# Fitting a minibinder to the arginine-rich face of NS331_02180

The surface covered here, on the betaproteobacterial UPF0102 protein NS331_02180, consists mainly of a helix and a glycine-rich loop. The helix displays phenylalanines among positively charged arginines, and a 66-residue minibinder lays two helices of its own across this patch.

Target sequence: MGLLPFKRGAPAAPPTTTKRLGDAAEDAALAHLRRAGLRLVARNYRTPGRGGGEVDLIMREPDGTLVFVEVRSRSRASHGGAGASITFAKRRRIIFAARHYLMRLPAPPPCRFDAVLVEDEIRWLRGAFMLE

Starting binder: ENYSIEELEEIIEEIEEDLEEIAEEIEEAKKNPKEKAYLKEYKEFYSELEEYKDIFEKQLKEKKAQ

Folding the sequences together gives this model.
Amino acid sequence: MGLLPFKRGAPAAPPTTTKRLGDAAEDAALAHLRRAGLRLVARNYRTPGRGGGEVDLIMREPDGTLVFVEVRSRSRASHGGAGASITFAKRRRIIFAARHYLMRLPAPPPCRFDAVLVEDEIRWLRGAFMLE
Amino acid sequence: ENYSIEELEEIIEEIEEDLEEIAEEIEEAKKNPKEKAYLKEYKEFYSELEEYKDIFEKQLKEKKAQ
Repeated sequence: MGLLPFKRGAPAAPPTTTKRLGDAAEDAALAHLRRAGLRLVARNYRTPGRGGGEVDLIMREPDGTLVFVEVRSRSRASHGGAGASITFAKRRRIIFAARHYLMRLPAPPPCRFDAVLVEDEIRWLRGAFMLE
Repeated sequence: ENYSIEELEEIIEEIEEDLEEIAEEIEEAKKNPKEKAYLKEYKEFYSELEEYKDIFEKQLKEKKAQ
């Protein structure tokens, strides 16, 4: 008998190494943003199904502005190489997730998109890209 | 943005992978009444990525012709 109906009731495998590394970077980014005065709204927001959108952190400024945050840990490629082109596709997915989230609010507030680079130091890039 | 040939090739490849995943989700959403509410959003996303792919393919062809 397969475990598809009981996928998450079987002996739990530990999270993958990639998931654990991603969680650590997100924790660091979240702590950094909280120290800057932002409040957490949602974490790991995903649209339903495969191929949809995903946003690492949804934060809120004290003035009510929603901030959709992409958290990136160490790039696999150097700046100006293959890694830079991967950013386009990922931003489309973040924008898709943000639109999905905003459409479900009765009165969507102003919003922006930030990036947090978690490397040997944390770099917070405010307004890293726009909806369009 | 002004992408290099290598960057354009990688962007196009990633878009193609995304289009395949989205197409699969569209087909699954047609089978599930609860997911039909998202079908329009996924079809629009698919079309948007197709438009970007067309744009980048033209840019790539132009750069390779130089």

The structures and the effects of each mutation are computed from models of the interface, not measured. Every mutant is built on and compared with the working design, the best sequence so far. Mutations always refer to the binder.

## E25A

E25, on the binder's first helix, rests against target G49 and hydrogen-bonds to the backbone of R50. Trimming it to alanine is predicted to destabilize the complex. A25 only grazes G49, and binder E41 loses its salt bridge to target R104. Alanine is probably too short to cover this part of the loop.

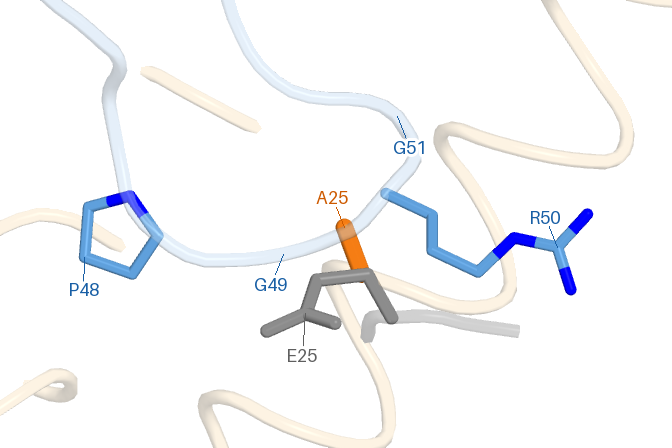
E25A beside target P48, G49, R50 and G51, with the old side chain in gray, the new one in orange and target residues in blue. Dashes in these pictures mark polar contacts in a single prediction; only those that persist from model to model count as bonds in the text.

## E10F and F45S

E10, on the first helix, touches target A82 and hydrogen-bonds to S85. F45, on the second, lies against target R92, R93 and F96. The double mutant is predicted to be strongly destabilizing, and the binder has no reliable placement. Both a hydrogen bond and an aromatic surface are removed, so either change could be responsible.

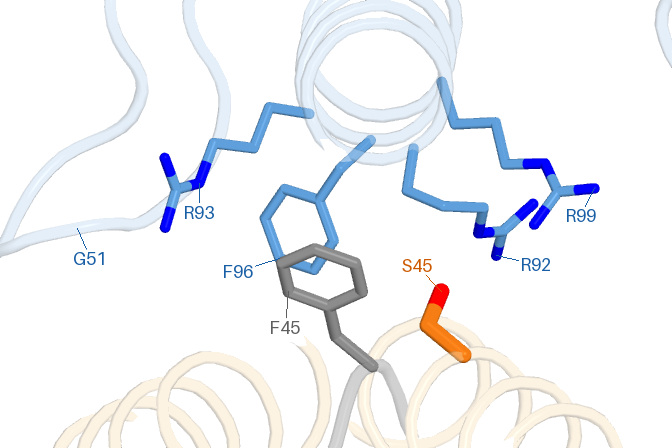
F45S with target G51, R92, R93, F96 and R99.

## E24Q

First-helix E24 just brushes target R50. With glutamine here, predicted stability is essentially unchanged. Q24 makes no lasting contact, which suggests the glutamate contributes little at this stage. The starting sequence remains the working design.

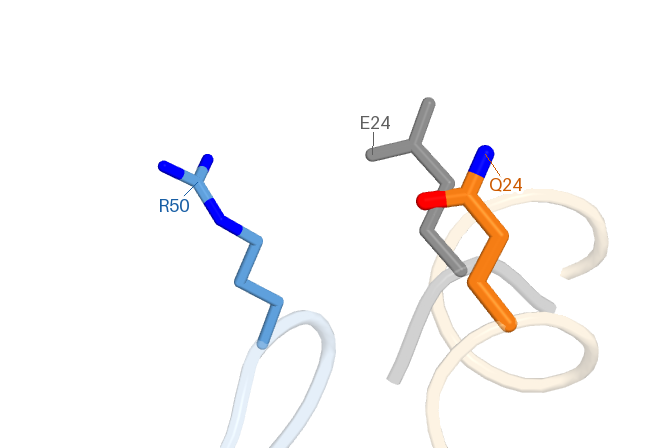
E24Q near target R50.

## E10F

This time phenylalanine alone replaces the glutamate that meets target A82 and S85. The prediction is a severe destabilization, with no dependable binding position. The bulky ring cannot reproduce the hydrogen bond to S85, which may matter. Since E10F is this damaging by itself, the earlier double mutant says little about F45S.

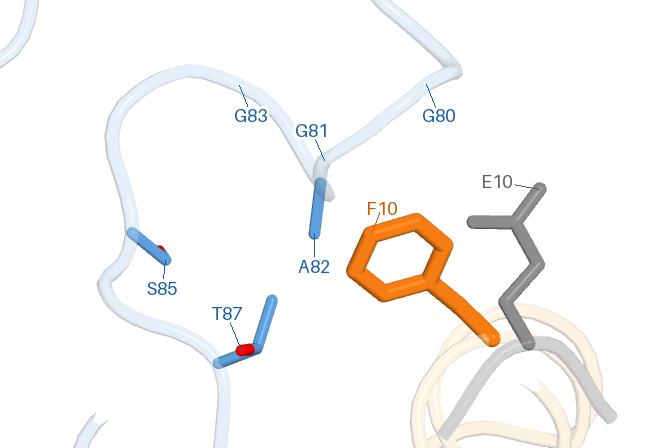
E10F among target G80, G81, A82, G83, S85 and T87.

## Y38W

Y38, on the second helix, sits between target P48 in the loop and H100 and R104 in the helix. Tryptophan is predicted to destabilize the complex greatly, leaving the binder's position uncertain. Its larger ring may not fit that gap.

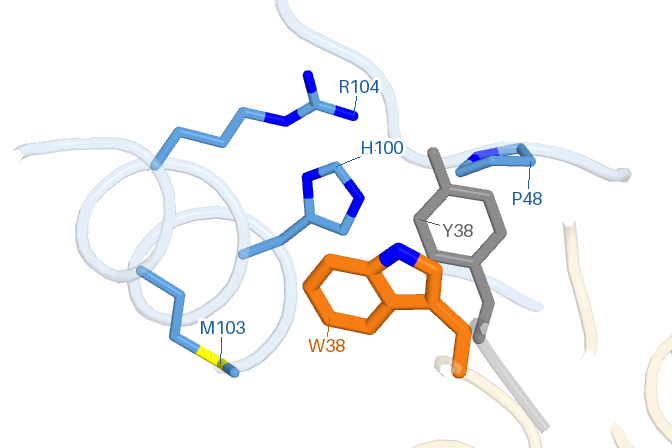
Y38W with target P48, H100, M103 and R104.

## E10Q

Glutamine keeps the shape of E10, the residue beside target A82 and S85, while removing its charge. Even this is predicted to cost a great deal of stability, and no convincing arrangement emerges. Both replacements at position 10 are neutral, so the charge may matter, though the starting contacts show no salt bridge to explain why.

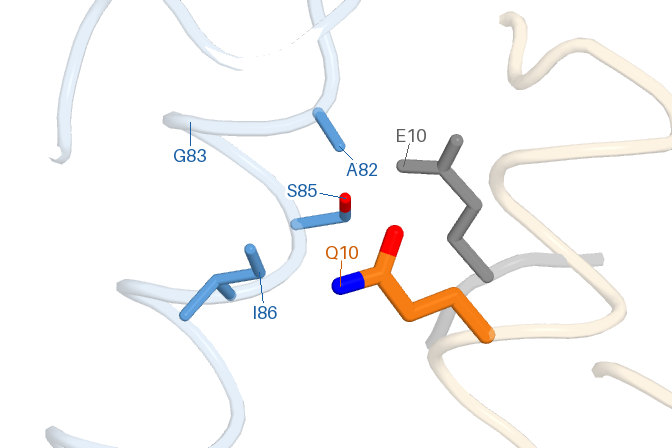
E10Q with target A82, G83, S85 and I86.

## Y52V

On the second helix, Y52 lies against target F88 and R92. A large predicted destabilization follows the change to valine, and the binder cannot be placed with confidence. Valine probably lacks the reach and flat surface to cover both residues.

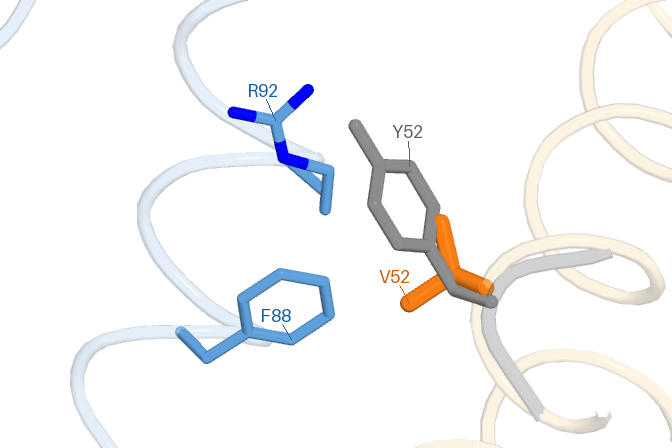
Y52V laid onto the working design's pose, with target F88 and R92.

## E14Q and Y52H

First-helix E14 touches target A89, while Y52 covers F88 and R92. Together, these mutations are predicted to destabilize the complex sharply, with no trustworthy binding position. Histidine's smaller, more polar ring may cover F88 poorly, consistent with Y52V, but its effect cannot be separated from that of E14Q.

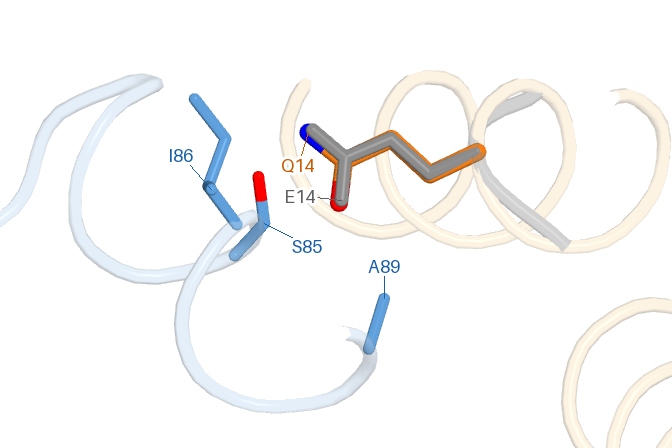
E14Q laid onto the working design's pose, with target S85, I86 and A89.

## F45V

Here only F45 changes, the ring that meets target R92, R93 and F96. Valine brings a steep drop in predicted stability and leaves the docking unresolved. Being hydrophobic is apparently not enough: a broad ring can lie along arginine side chains and reach a neighboring phenylalanine, while valine offers much less surface.

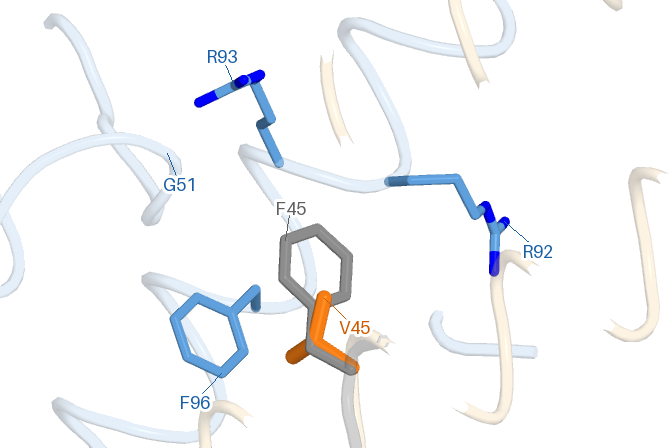
F45V laid onto the working design's pose, with target G51, R92, R93 and F96.

## E21N

E21, on the first helix, forms a salt bridge with target R93. Asparagine is predicted to stabilize the complex, and this mutant becomes the working design. N21 instead rests against target R50 and hydrogen-bonds to it. The shorter, neutral side chain may suit the loop better, and binder D18 is still close to R93.

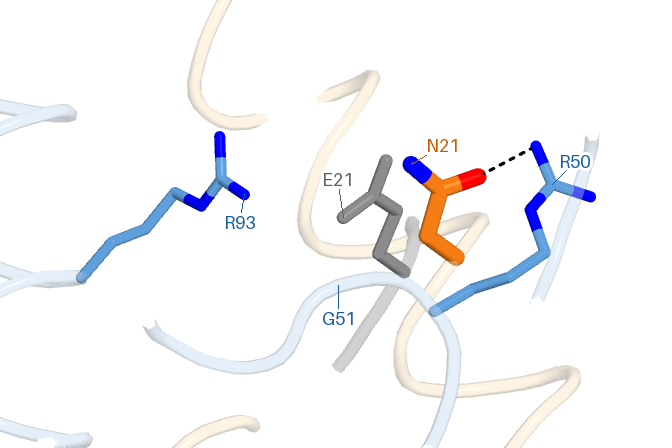
E21N with target R50, G51 and R93.

## I15L and L49N

I15 on the first helix contacts target F88, and L49 on the second contacts R92. The pair is predicted to stabilize the complex, so both join E21N in the working design. L15 now only skims target A89, and N49 only skims R92. These lighter contacts do not explain the gain, and neither mutation can be credited alone.

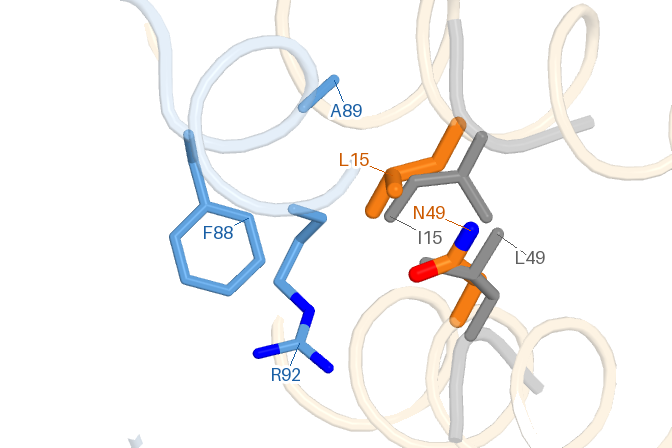
I15L and L49N with target F88, A89 and R92.

## F45K and E48V

F45 covers target R92, R93 and F96, and one turn along the helix, E48 makes salt bridges to R92 and R99. Changing both is predicted to be heavily destabilizing, and the binder finds no well-defined position. Placing a lysine among arginines and removing a neighboring negative charge could each contribute.

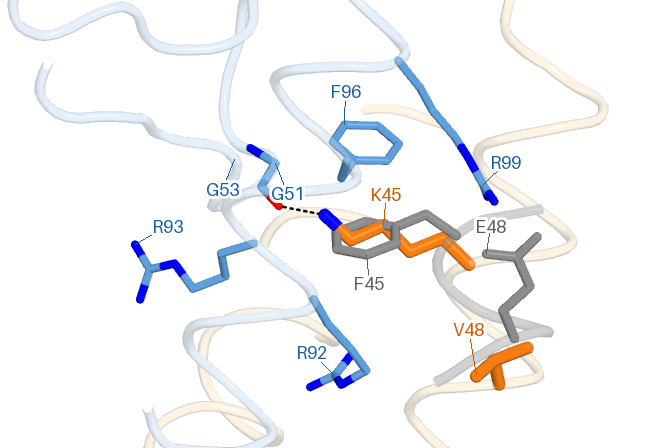
F45K and E48V with target G51, G53, R92, R93, F96 and R99.

## E14Y and F45I

In the working design, E14 hydrogen-bonds to target T87 and touches A89, while F45 still meets R92, R93 and F96. Predicted stability falls dramatically for this pair, and the binder's placement is unreliable. Isoleucine may share valine's shortcomings at position 45, although tyrosine at 14 could also be at fault.

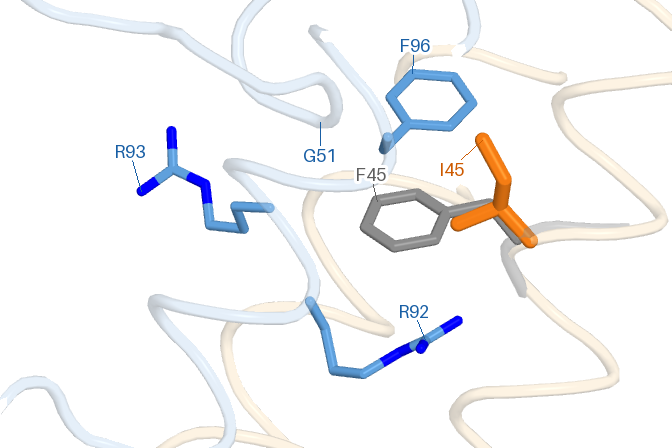
F45I laid onto the working design's pose, with target G51, R92, R93 and F96.

## E25I

E25 now rests on target G49 without its earlier hydrogen bond. Isoleucine is predicted to leave stability about the same, and is not carried forward. The binder shifts, bringing I25 against target F96 and L15 against F88, while binder E14 loses its hydrogen bond to T87. Gains and losses seem to cancel, and isoleucine, unlike alanine, may be large enough to keep useful contact.

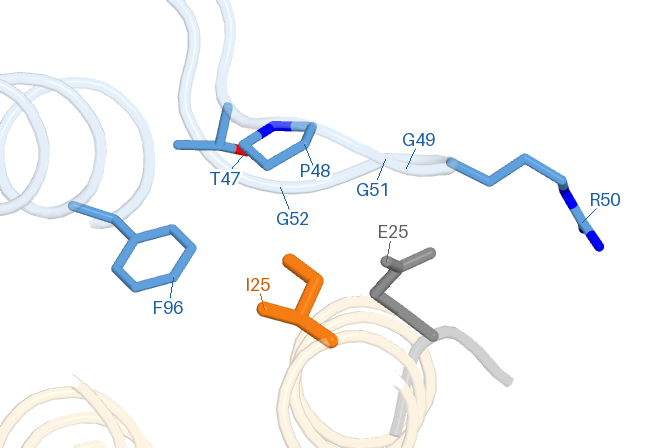
E25I with target F96 and the loop from T47 to G52.

## Y42H

From the second helix, Y42 hydrogen-bonds to target T47 and the backbone of P48, and touches G52 and F96. Histidine is predicted to destabilize the complex. H42 keeps only the F96 contact, probably because it cannot reach as far into the loop as tyrosine.

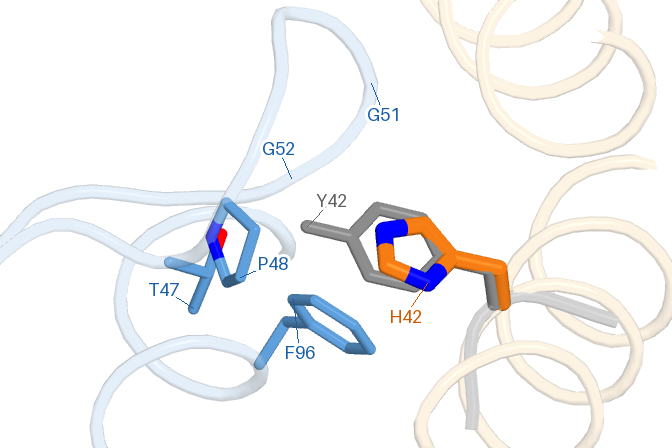
Y42H with target T47, P48, G51, G52 and F96.

## E24R

In the working design, E24 forms a salt bridge with target R50. Reversing its charge produces a large predicted destabilization. R24 has no stable target contact, and binder E14 loses touch with A89. Glutamine was tolerated here in the starting design, so repulsion from R50 may add to the cost of the lost bridge.

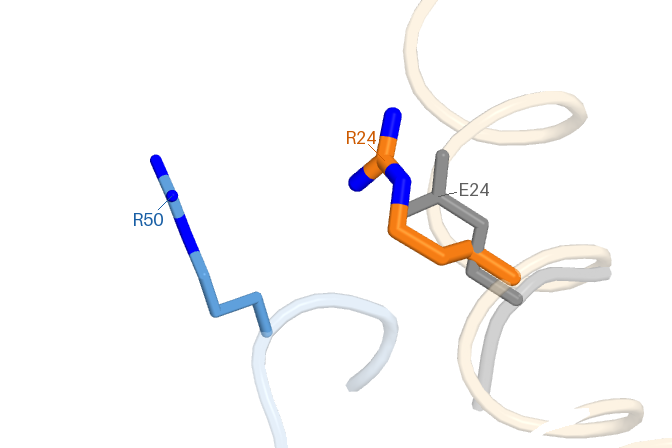
E24R near target R50.

## D18V

First-helix D18 sits against target R93. Valine is predicted to destabilize the complex markedly. V18 still touches R93, but the binder shifts and its I22 and Y38 lose contact with target G51 and P48, respectively. A negative charge likely suits this arginine better than a nonpolar group, especially with E21 gone.

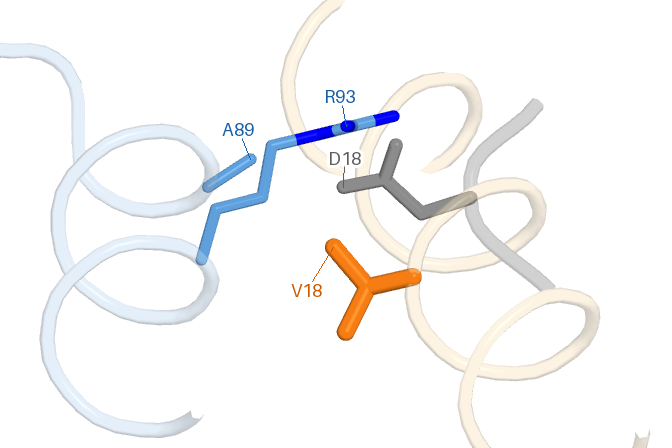
D18V with target A89 and R93.

## E41L

E41, on the second helix, touches target F96 and M103 and forms a salt bridge with R104. Leucine is predicted to stabilize the complex, and it enters the working design. L41 nestles against target F96, R99, H100 and M103, and binder Y38 also reaches M103. Better nonpolar packing seems to outweigh the lost salt bridge and some loop contacts given up by binder Y38 and Y42.

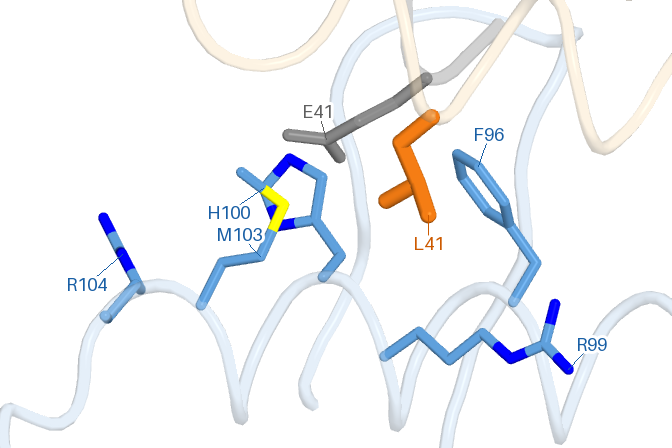
E41L with target F96, R99, H100, M103 and R104.

## The final design

The best design carries I15L, E21N, E41L and L49N. It is predicted to form a much more stable complex than the starting sequence, and its interface is modelled with confidence.

Final binder: ENYSIEELEEIIEELEEDLENIAEEIEEAKKNPKEKAYLKLYKEFYSENEEYKDIFEKQLKEKKAQ

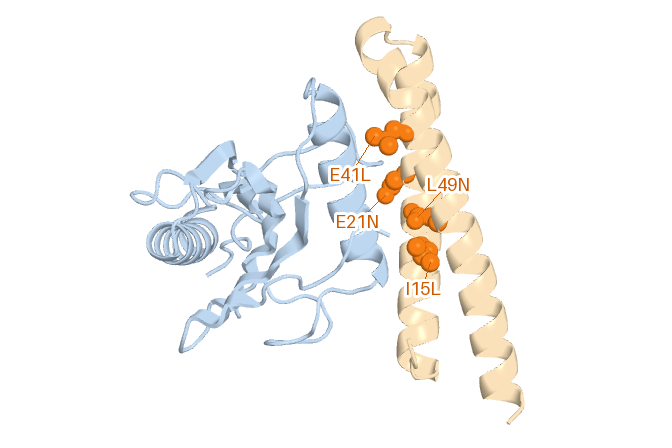
The final complex, with the target in pale blue, the binder in pale orange and side chains that differ from the start as orange spheres.

## What this target wants

The predictions favor an aromatic and nonpolar strip along the binder's second helix. F45 covers target R92, R93 and F96, Y52 covers F88 and R92, and leucine at 41 fills the patch around F96 and M103. Tyrosine is preferred to tryptophan at 38 and to histidine at 42.

Around that strip, the models favor polar side chains matched to their neighbors: aspartate at binder position 18 for target R93, and asparagine at 21 for R50. Binder E14 and E48 also make polar contacts, though neither is tested alone. E10 is worth keeping on the evidence of the starting design, even though it is not among the final contacts.

The changes predicted to hurt are small branched residues in place of the rings at binder positions 45 and 52, alanine at 25, valine at 18 and a positive charge at 24. Salt bridges are best judged individually, since both favorable single mutations trade one for a different contact.